# Fitting a helical minibinder to a carrier domain

A leucine stands exposed near the start of a helix in the target, a carrier domain-containing protein from Actinomycetes. With a nearby isoleucine, it forms a small hydrophobic patch bordered by serines and acidic side chains.

Target sequence: MSDFTLDELRVFLRACAGVDESVDLDGDIALTPFHSLGYDSLALIEIVSRIQSRYQVELPDDLAQAETPHEMVSSVNSLLRSRAA

Starting minibinder, 81 residues: SNKEIKQEALDEWLRAMLKMKSLVRRYKKEGSDELFKQIEETNEEILEIFDTYGSRYLKKLYYKLLIEMLKYFMKVYAESQ

Here is the predicted structure of the unmutated complex.
């Protein structure tokens, strides 16, 4: 079972500066592009930095190229699983 | 530790990039020489961080920001003709 979930990503998304209050982050966002949710490339770098600090792991910066929350969650879990192996 | 040094550099880079975006937004509104000077100073700060830390992707994001600034300056120049 992965250690990183969409709900955990929601925490980081809410913590990011410039959150658009009109966007329902509790809704069905898994396949909605981050850009449509109001997050640009710098916001995604901030999210990667926060995940690195939380899990005390080194993540590649280009993980911030994930288009959707589902892609980011999948990529983080793939990296976490490969390090545990 | 090496992890802490890389994390600190990433956080400094992000802070400088966000400052740059804010300065550019303000410059588009006000157009002041003081804001332009601050943009130049922040640009030097970002380049110094790249001497110690940076990936190809972070450099891409930096160059994308520079290109957006250049496009704005060209637009303003064209409108002043």
């Amino acid at each position: 079972m992965s250690d990183f979930t969409l709900d955990e990503l929601r925490v980081f998304l809410r913590a990011c500066a410039g959150v658009d209050e009109s966007v329902d982050l509790d809704g069905d966002i898994a396949l909605t592009p981050f850009h449509s949710l109001g997050y640009d490339s710098l916001a995604l770098i901030e999210i990667v930095s926060r995940i690195q600090s939380r899990y005390q792991v080194e993540l590649p910066d280009d993980l911030a190229q994930a288009e959707t929350p589902h892609e980011m969650v999948s990529s983080v879990n793939s990296l976490l699983r490969s390090r545990a192996a | 530790s090496n992890k802490e040094i890389k994390q600190e550099a990433l956080d400094e880079w992000l802070r400088a990039m966000l400052k740059m975006k804010s300065l550019v937004r303000r410059y588009k509104k006000e157009g002041s020489d003081e804001l332009f000077k601050q943009i130049e100073e922040t640009n030097e700060e970002i380049l110094e961080i790249f001497d110690t830390y940076g990936s190809r992707y972070l450099k891409k994001l930096y160059y994308k920001l520079l290109i957006e600034m250049l496009k704005y300056f060209m637009k303003v120049y064209a409108e002043s003709q």

In the starting complex, binder helix 1 gathers W13, L14, M17, L18 and K21 around that leucine, target L42, while helix 3 lays Y57, L58 and L61 against target I45. All structures and changes in binding described here are computed, not measured. Each step makes one or more replacements in the running best, which at first is the starting design.

## 1. L14P/L18V/Y53F/L58S

The L14P/L18V/Y53F/L58S variant is predicted to lose a great deal of affinity. In the running best, binder L14 and L18 touch target L42, binder L58 touches target I45 and D61, and Y53 in a binder loop hydrogen-bonds to D61. The variant cannot be placed reliably on the target. Proline tends to break helices, and valine and serine offer less hydrophobic surface than leucine, but the four effects cannot be separated.

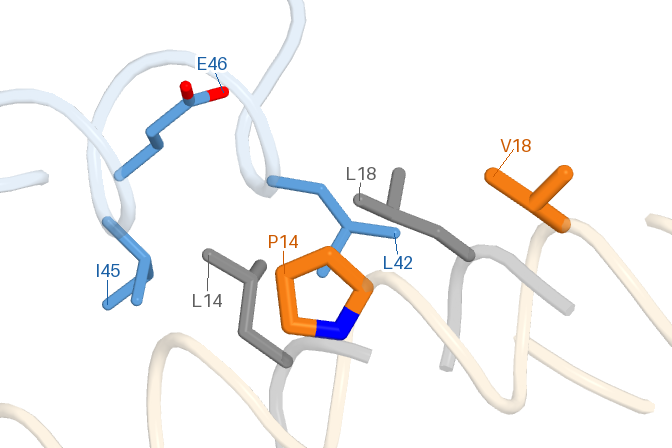
L14P and L18V, overlaid on the earlier pose near target L42, I45 and E46, with old side chains gray, new ones orange and target residues blue. Each close-up shows one of several predicted models, with close polar atoms joined by dashes; the description keeps to bonds found in a majority of the models.

## 2. L14V

Should L14V alone be made, recognition of the target is expected to deteriorate sharply. The leucine reaches from helix 1 to target L42 and E46; with valine, no dependable complex emerges. Valine is shorter and branches next to the backbone, so it probably fills this space poorly and suits the helix less well.

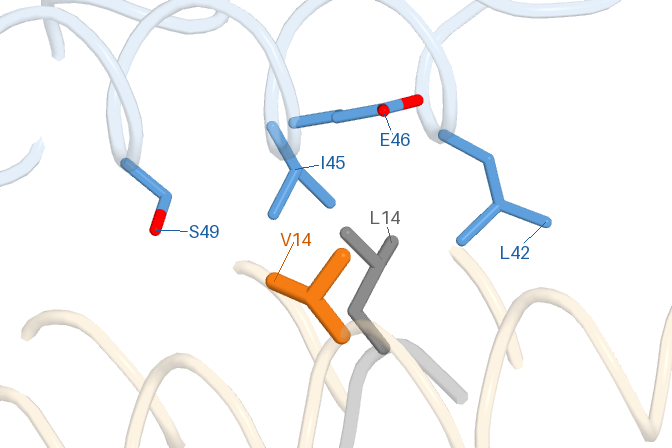
L14V with target L42, I45, E46 and S49.

## 3. D11T/W13E/Y57N/L61N

With D11T/W13E/Y57N/L61N, the predicted affinity falls steeply. Binder D11 originally hydrogen-bonds to target S49, while binder W13 covers target L42, and binder Y57 and L61 cover target I45. The variant's binding geometry is uncertain. Making three hydrophobic contacts polar plausibly uncovers the patch, although no single replacement can be blamed.

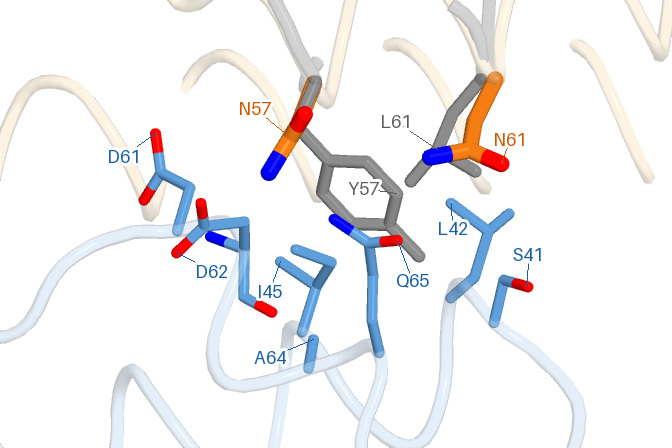
Y57N and L61N, overlaid on the earlier pose near target S41, I45, D62 and Q65.

## 4. K3F/E48K

In a word, the prediction for K3F/E48K is better. Near the start of helix 1, binder K3 hydrogen-bonds to the backbone of target Q56; F3 instead lies against target Q52, Q56 and V57. Binder position 48, in helix 2, makes no lasting contact in either form.

Elsewhere, binder W13 reaches target I45, and binder Q7 and Y57 gain hydrogen bonds, while some contacts lapse, including the bond from binder Y53 to target D61. An aromatic ring covering the edge of the site is a likely source of the gain, though the replacements are not tested apart. Both enter the running best.

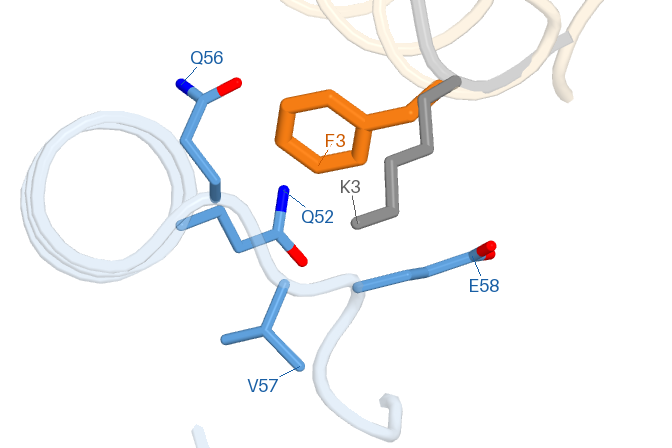
K3F with target Q52, Q56, V57 and E58.

## 5. L14F

For L14F, the computed affinity shows a large decline from the running best. Binder L14 now touches target L42, I45 and E46, whereas the phenylalanine variant has no trustworthy placement. Since the smaller valine also fares badly, this position appears to require a particular shape as well as hydrophobicity.

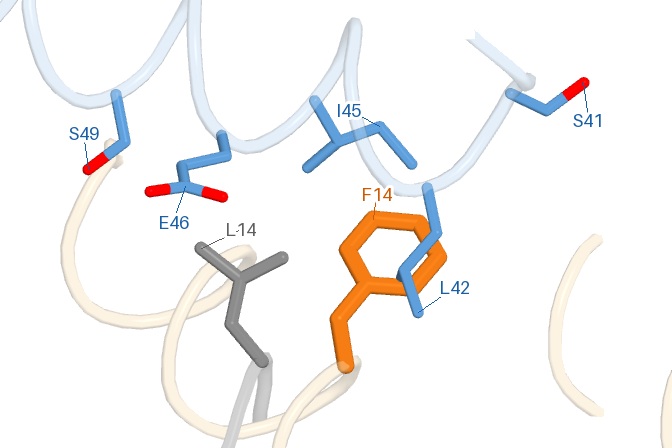
L14F, overlaid on the earlier pose near target L42, I45 and E46.

## 6. D11H/R56T

The D11H/R56T variant loses much of its modelled affinity. In helix 1, binder D11 hydrogen-bonds to target S49, but H11 finds no steady partner. Hydrogen bonds from binder Q7 to target S49 and from the binder Y57 backbone to target D61 also disappear. Binder position 56, in helix 3, only grazes D61 before and after, so disruption around S49 is the likelier explanation.

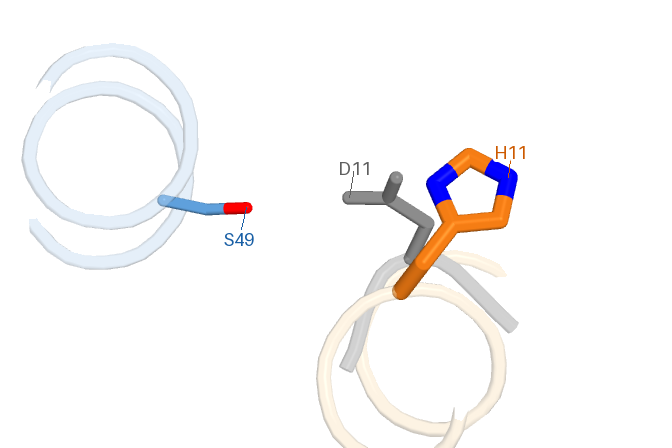
D11H with target S49.

## 7. F3S

Should F3S be made, predicted recognition deteriorates severely. The ring that rests on target Q52, Q56 and V57 is removed, and the model no longer settles on a convincing complex. Serine is probably too short to reach a surface that both lysine and phenylalanine can touch.

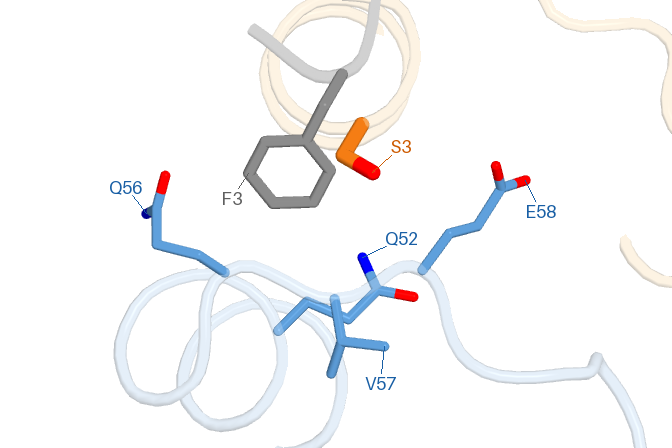
F3S, overlaid on the earlier pose near target Q52, Q56, V57 and E58.

## 8. L18Y

With L18Y, the predicted affinity for the target rises. Binder L18, in helix 1, touches only target L42. Tyrosine keeps that contact, extends to target G18 and E46, and hydrogen-bonds to E46. It seems well suited to the border of the patch, offering a ring to the leucine and a hydroxyl to the carboxylate. Although binder Y57 loses its backbone bond to target D61, L18Y joins the running best.

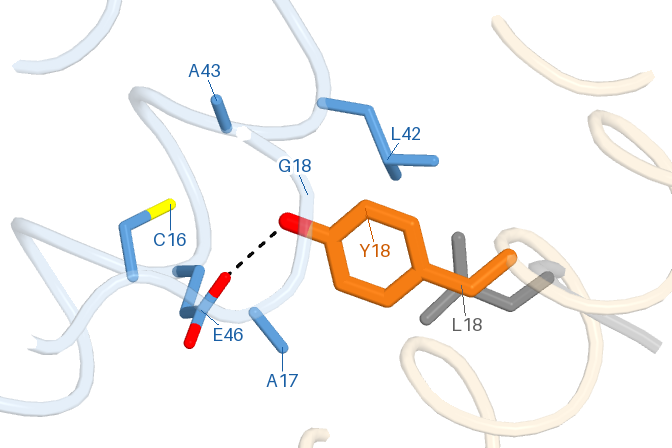
L18Y with target A17, G18, L42 and E46.

## 9. W13F/K59T

The one-word forecast for W13F/K59T is worse. Binder W13 sits against target L42 and I45, which the smaller F13 scarcely reaches. In helix 3, binder K59 forms a salt bridge with target D61 and a hydrogen bond to the backbone of target L59; threonine offers just a hydrogen bond to D61.

Binder K6 and Y62 pick up contacts with target D61, but binder L61 parts from target I45. Thinner coverage of the patch, loss of the lysine, or both could account for the decline.

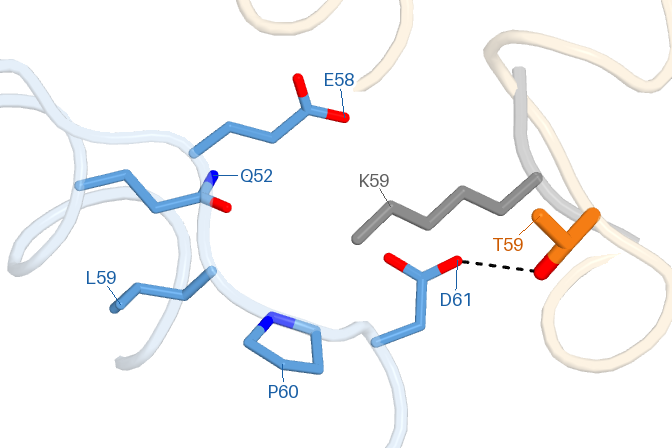
K59T with target E58, L59, P60 and D61.

## 10. E40L/R56K/K71E/Y72F

For E40L/R56K/K71E/Y72F, computed affinity improves over the running best. Binder position 40 lies in helix 2 and the others in helix 3, and none holds a persistent contact with the target before or after. The only contact gained is between binder K21 and target L42, which does little to explain the result. An effect on the binder's own fold is possible. All four replacements are carried forward, with no credit assignable to any one.

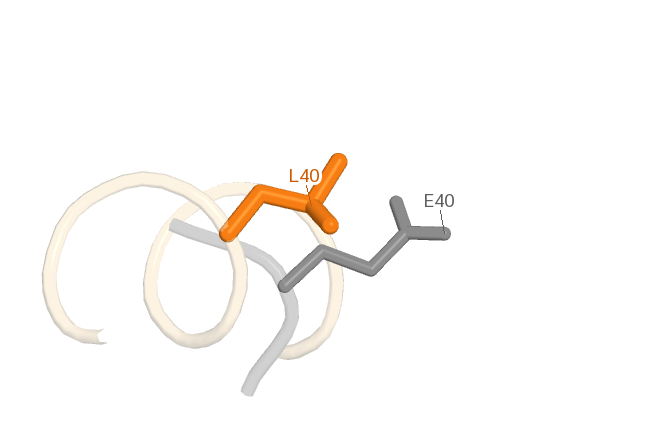
E40L, with no target residue near enough to be drawn.

## 11. S55E

The S55E variant is predicted to lose affinity. Binder S55, in the loop before helix 3, hydrogen-bonds to target D61, whereas glutamate makes no stable contact. Binder Y57 also leaves target I45 and D61, and binder D11 loses its bond to target S49; a few new contacts elsewhere do not compensate. Putting a negative charge in place of a hydrogen-bond donor probably repels the target aspartate.

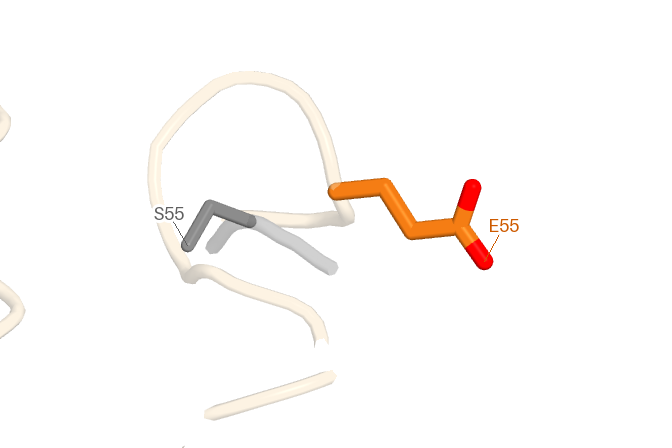
S55E, with the old binder overlaid on the new pose and no target residue near enough to be drawn.

## 12. F73L

Should F73L be made, recognition is expected to continue essentially unaltered. Neither side chain at this helix 3 position engages the target, which fits the neutral outcome. The contact between binder K21 and target L42 lapses, suggesting that it matters little by itself. The running best keeps F73.

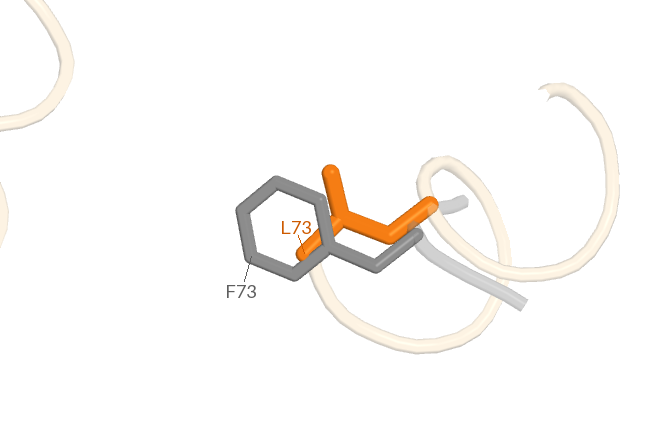
F73L, with no target residue within drawing range.

## 13. Q7H

With Q7H, modelled affinity falls. From helix 1, binder Q7 hydrogen-bonds to target Q52 and to both the side chain and backbone of target S49. Histidine rests against target S49 and S53 without making these bonds. The flexible glutamine amide, both donor and acceptor, apparently meets this polar surface in a way the ring cannot.

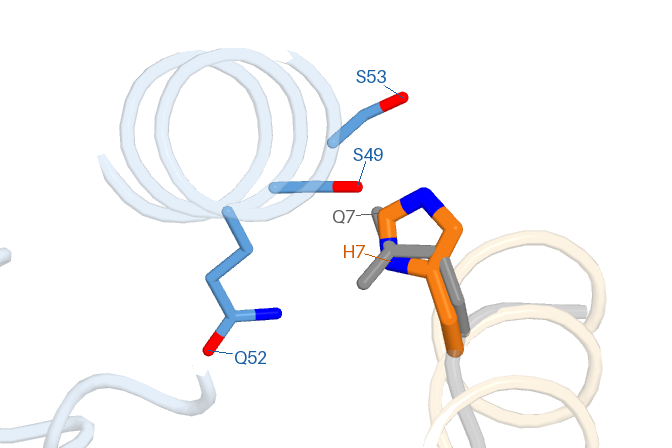
Q7H with target S49, Q52 and S53.

## 14. L14F

The computed verdict on L14F, now made in the current running best, is far worse. This time the new contacts can be read: leucine touches target L42, I45 and E46, while phenylalanine touches I45, E46 and S49. The ring thus gives up the central L42, perhaps because it cannot fit where leucine does. The replacements accepted since step 5 have not made it tolerable.

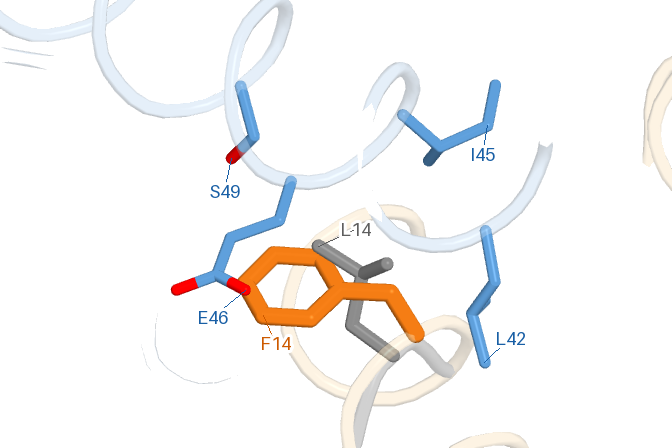
L14F with target L42, I45, E46 and S49.

## 15. L10Y/L61V

For L10Y/L61V, the prediction is a steep decline from the running best. In helix 1, binder L10 touches target S49, and tyrosine adds contacts with target I45 and D61, including a hydrogen bond to the latter. In helix 3, V61 retains the leucine's partners, target S41 and I45. Binder K6 also gains interactions, so the contacts do not explain the loss. Crowding by tyrosine or looser packing by valine may be responsible.

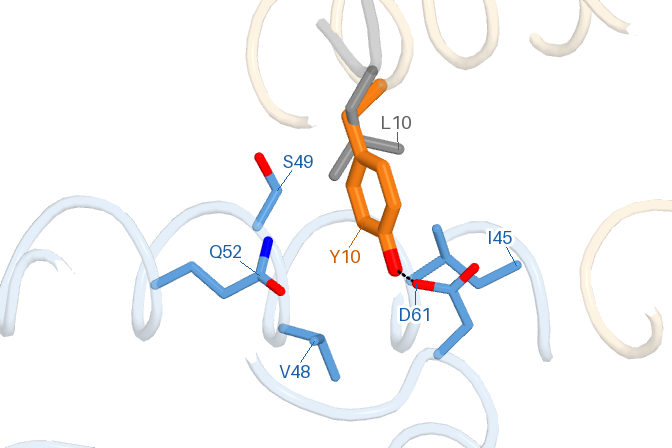
L10Y with target I45, S49 and D61.

## 16. Q7T/M17W/L58N/L61W

The Q7T/M17W/L58N/L61W variant suffers a large loss of predicted affinity. It alters binder Q7, which bonds to target S49 and Q52; binder M17, which touches target L42; and binder L58 and L61, which meet target I45. No reliable arrangement is found for the new complex. Threonine may be too short, asparagine too polar and the tryptophans too bulky, but their individual effects are unknown.

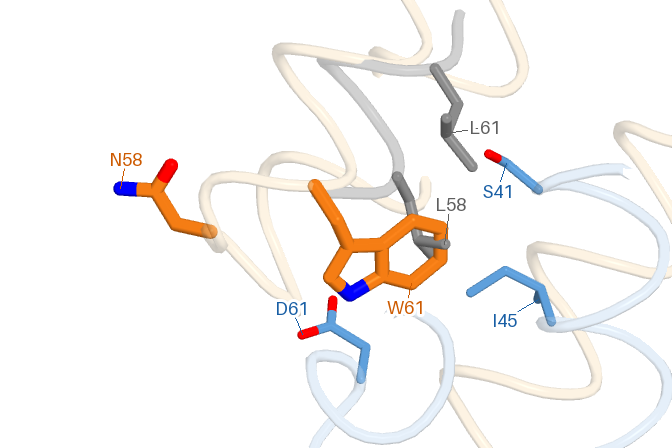
L61W and L58N, overlaid on the earlier pose near target S41, I45 and D61.

## What the target wants from a binder

The best design overall comes from step 10 and carries K3F/L18Y/E40L/E48K/R56K/K71E/Y72F. It is predicted to bind far better than the starting design, and its interface is modelled with confidence.

Final sequence: SNFEIKQEALDEWLRAMYKMKSLVRRYKKEGSDELFKQILETNEEILKIFDTYGSKYLKKLYYKLLIEMLEFFMKVYAESQ

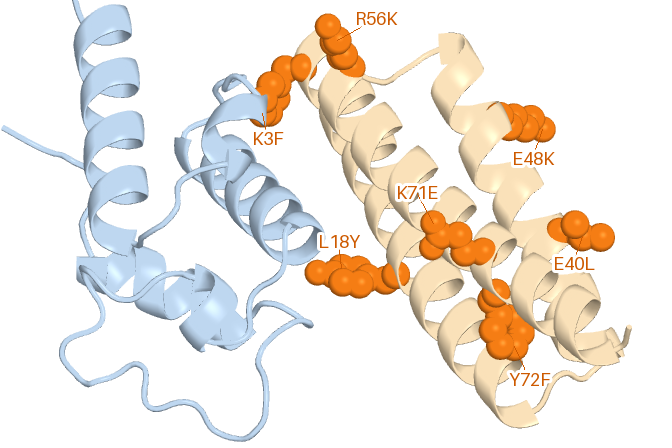
The final complex, with the target pale blue, the binder pale orange and side chains that differ from the start as orange spheres.

The predictions favor a closely fitted hydrophobic cover over target L42 and I45, supplied by binder W13, L14, M17, Y57, L58 and L61. The evidence is clearest for leucine at position 14, where both valine and phenylalanine fare much worse; the others are tested only in combination. At the two ends of the site, aromatic side chains are favored: binder F3 against target Q52, Q56 and V57, and binder Y18 spanning target L42 and E46.

Around this core, the predictions favor well-matched polar partners: glutamine at binder position 7 and probably aspartate at 11 for target S49, and serine at binder position 55 for target D61. Binder K6 and K21 form salt bridges with target E58 and D40, respectively, although neither lysine is tested by replacement.

The predictions argue against resizing binder L14, shrinking F3 to serine, exchanging the Q7 amide for histidine, or placing an acid at position 55. Combinations that put polar side chains into the hydrophobic cover also fare badly, and extra contacts alone are no assurance of better predicted binding.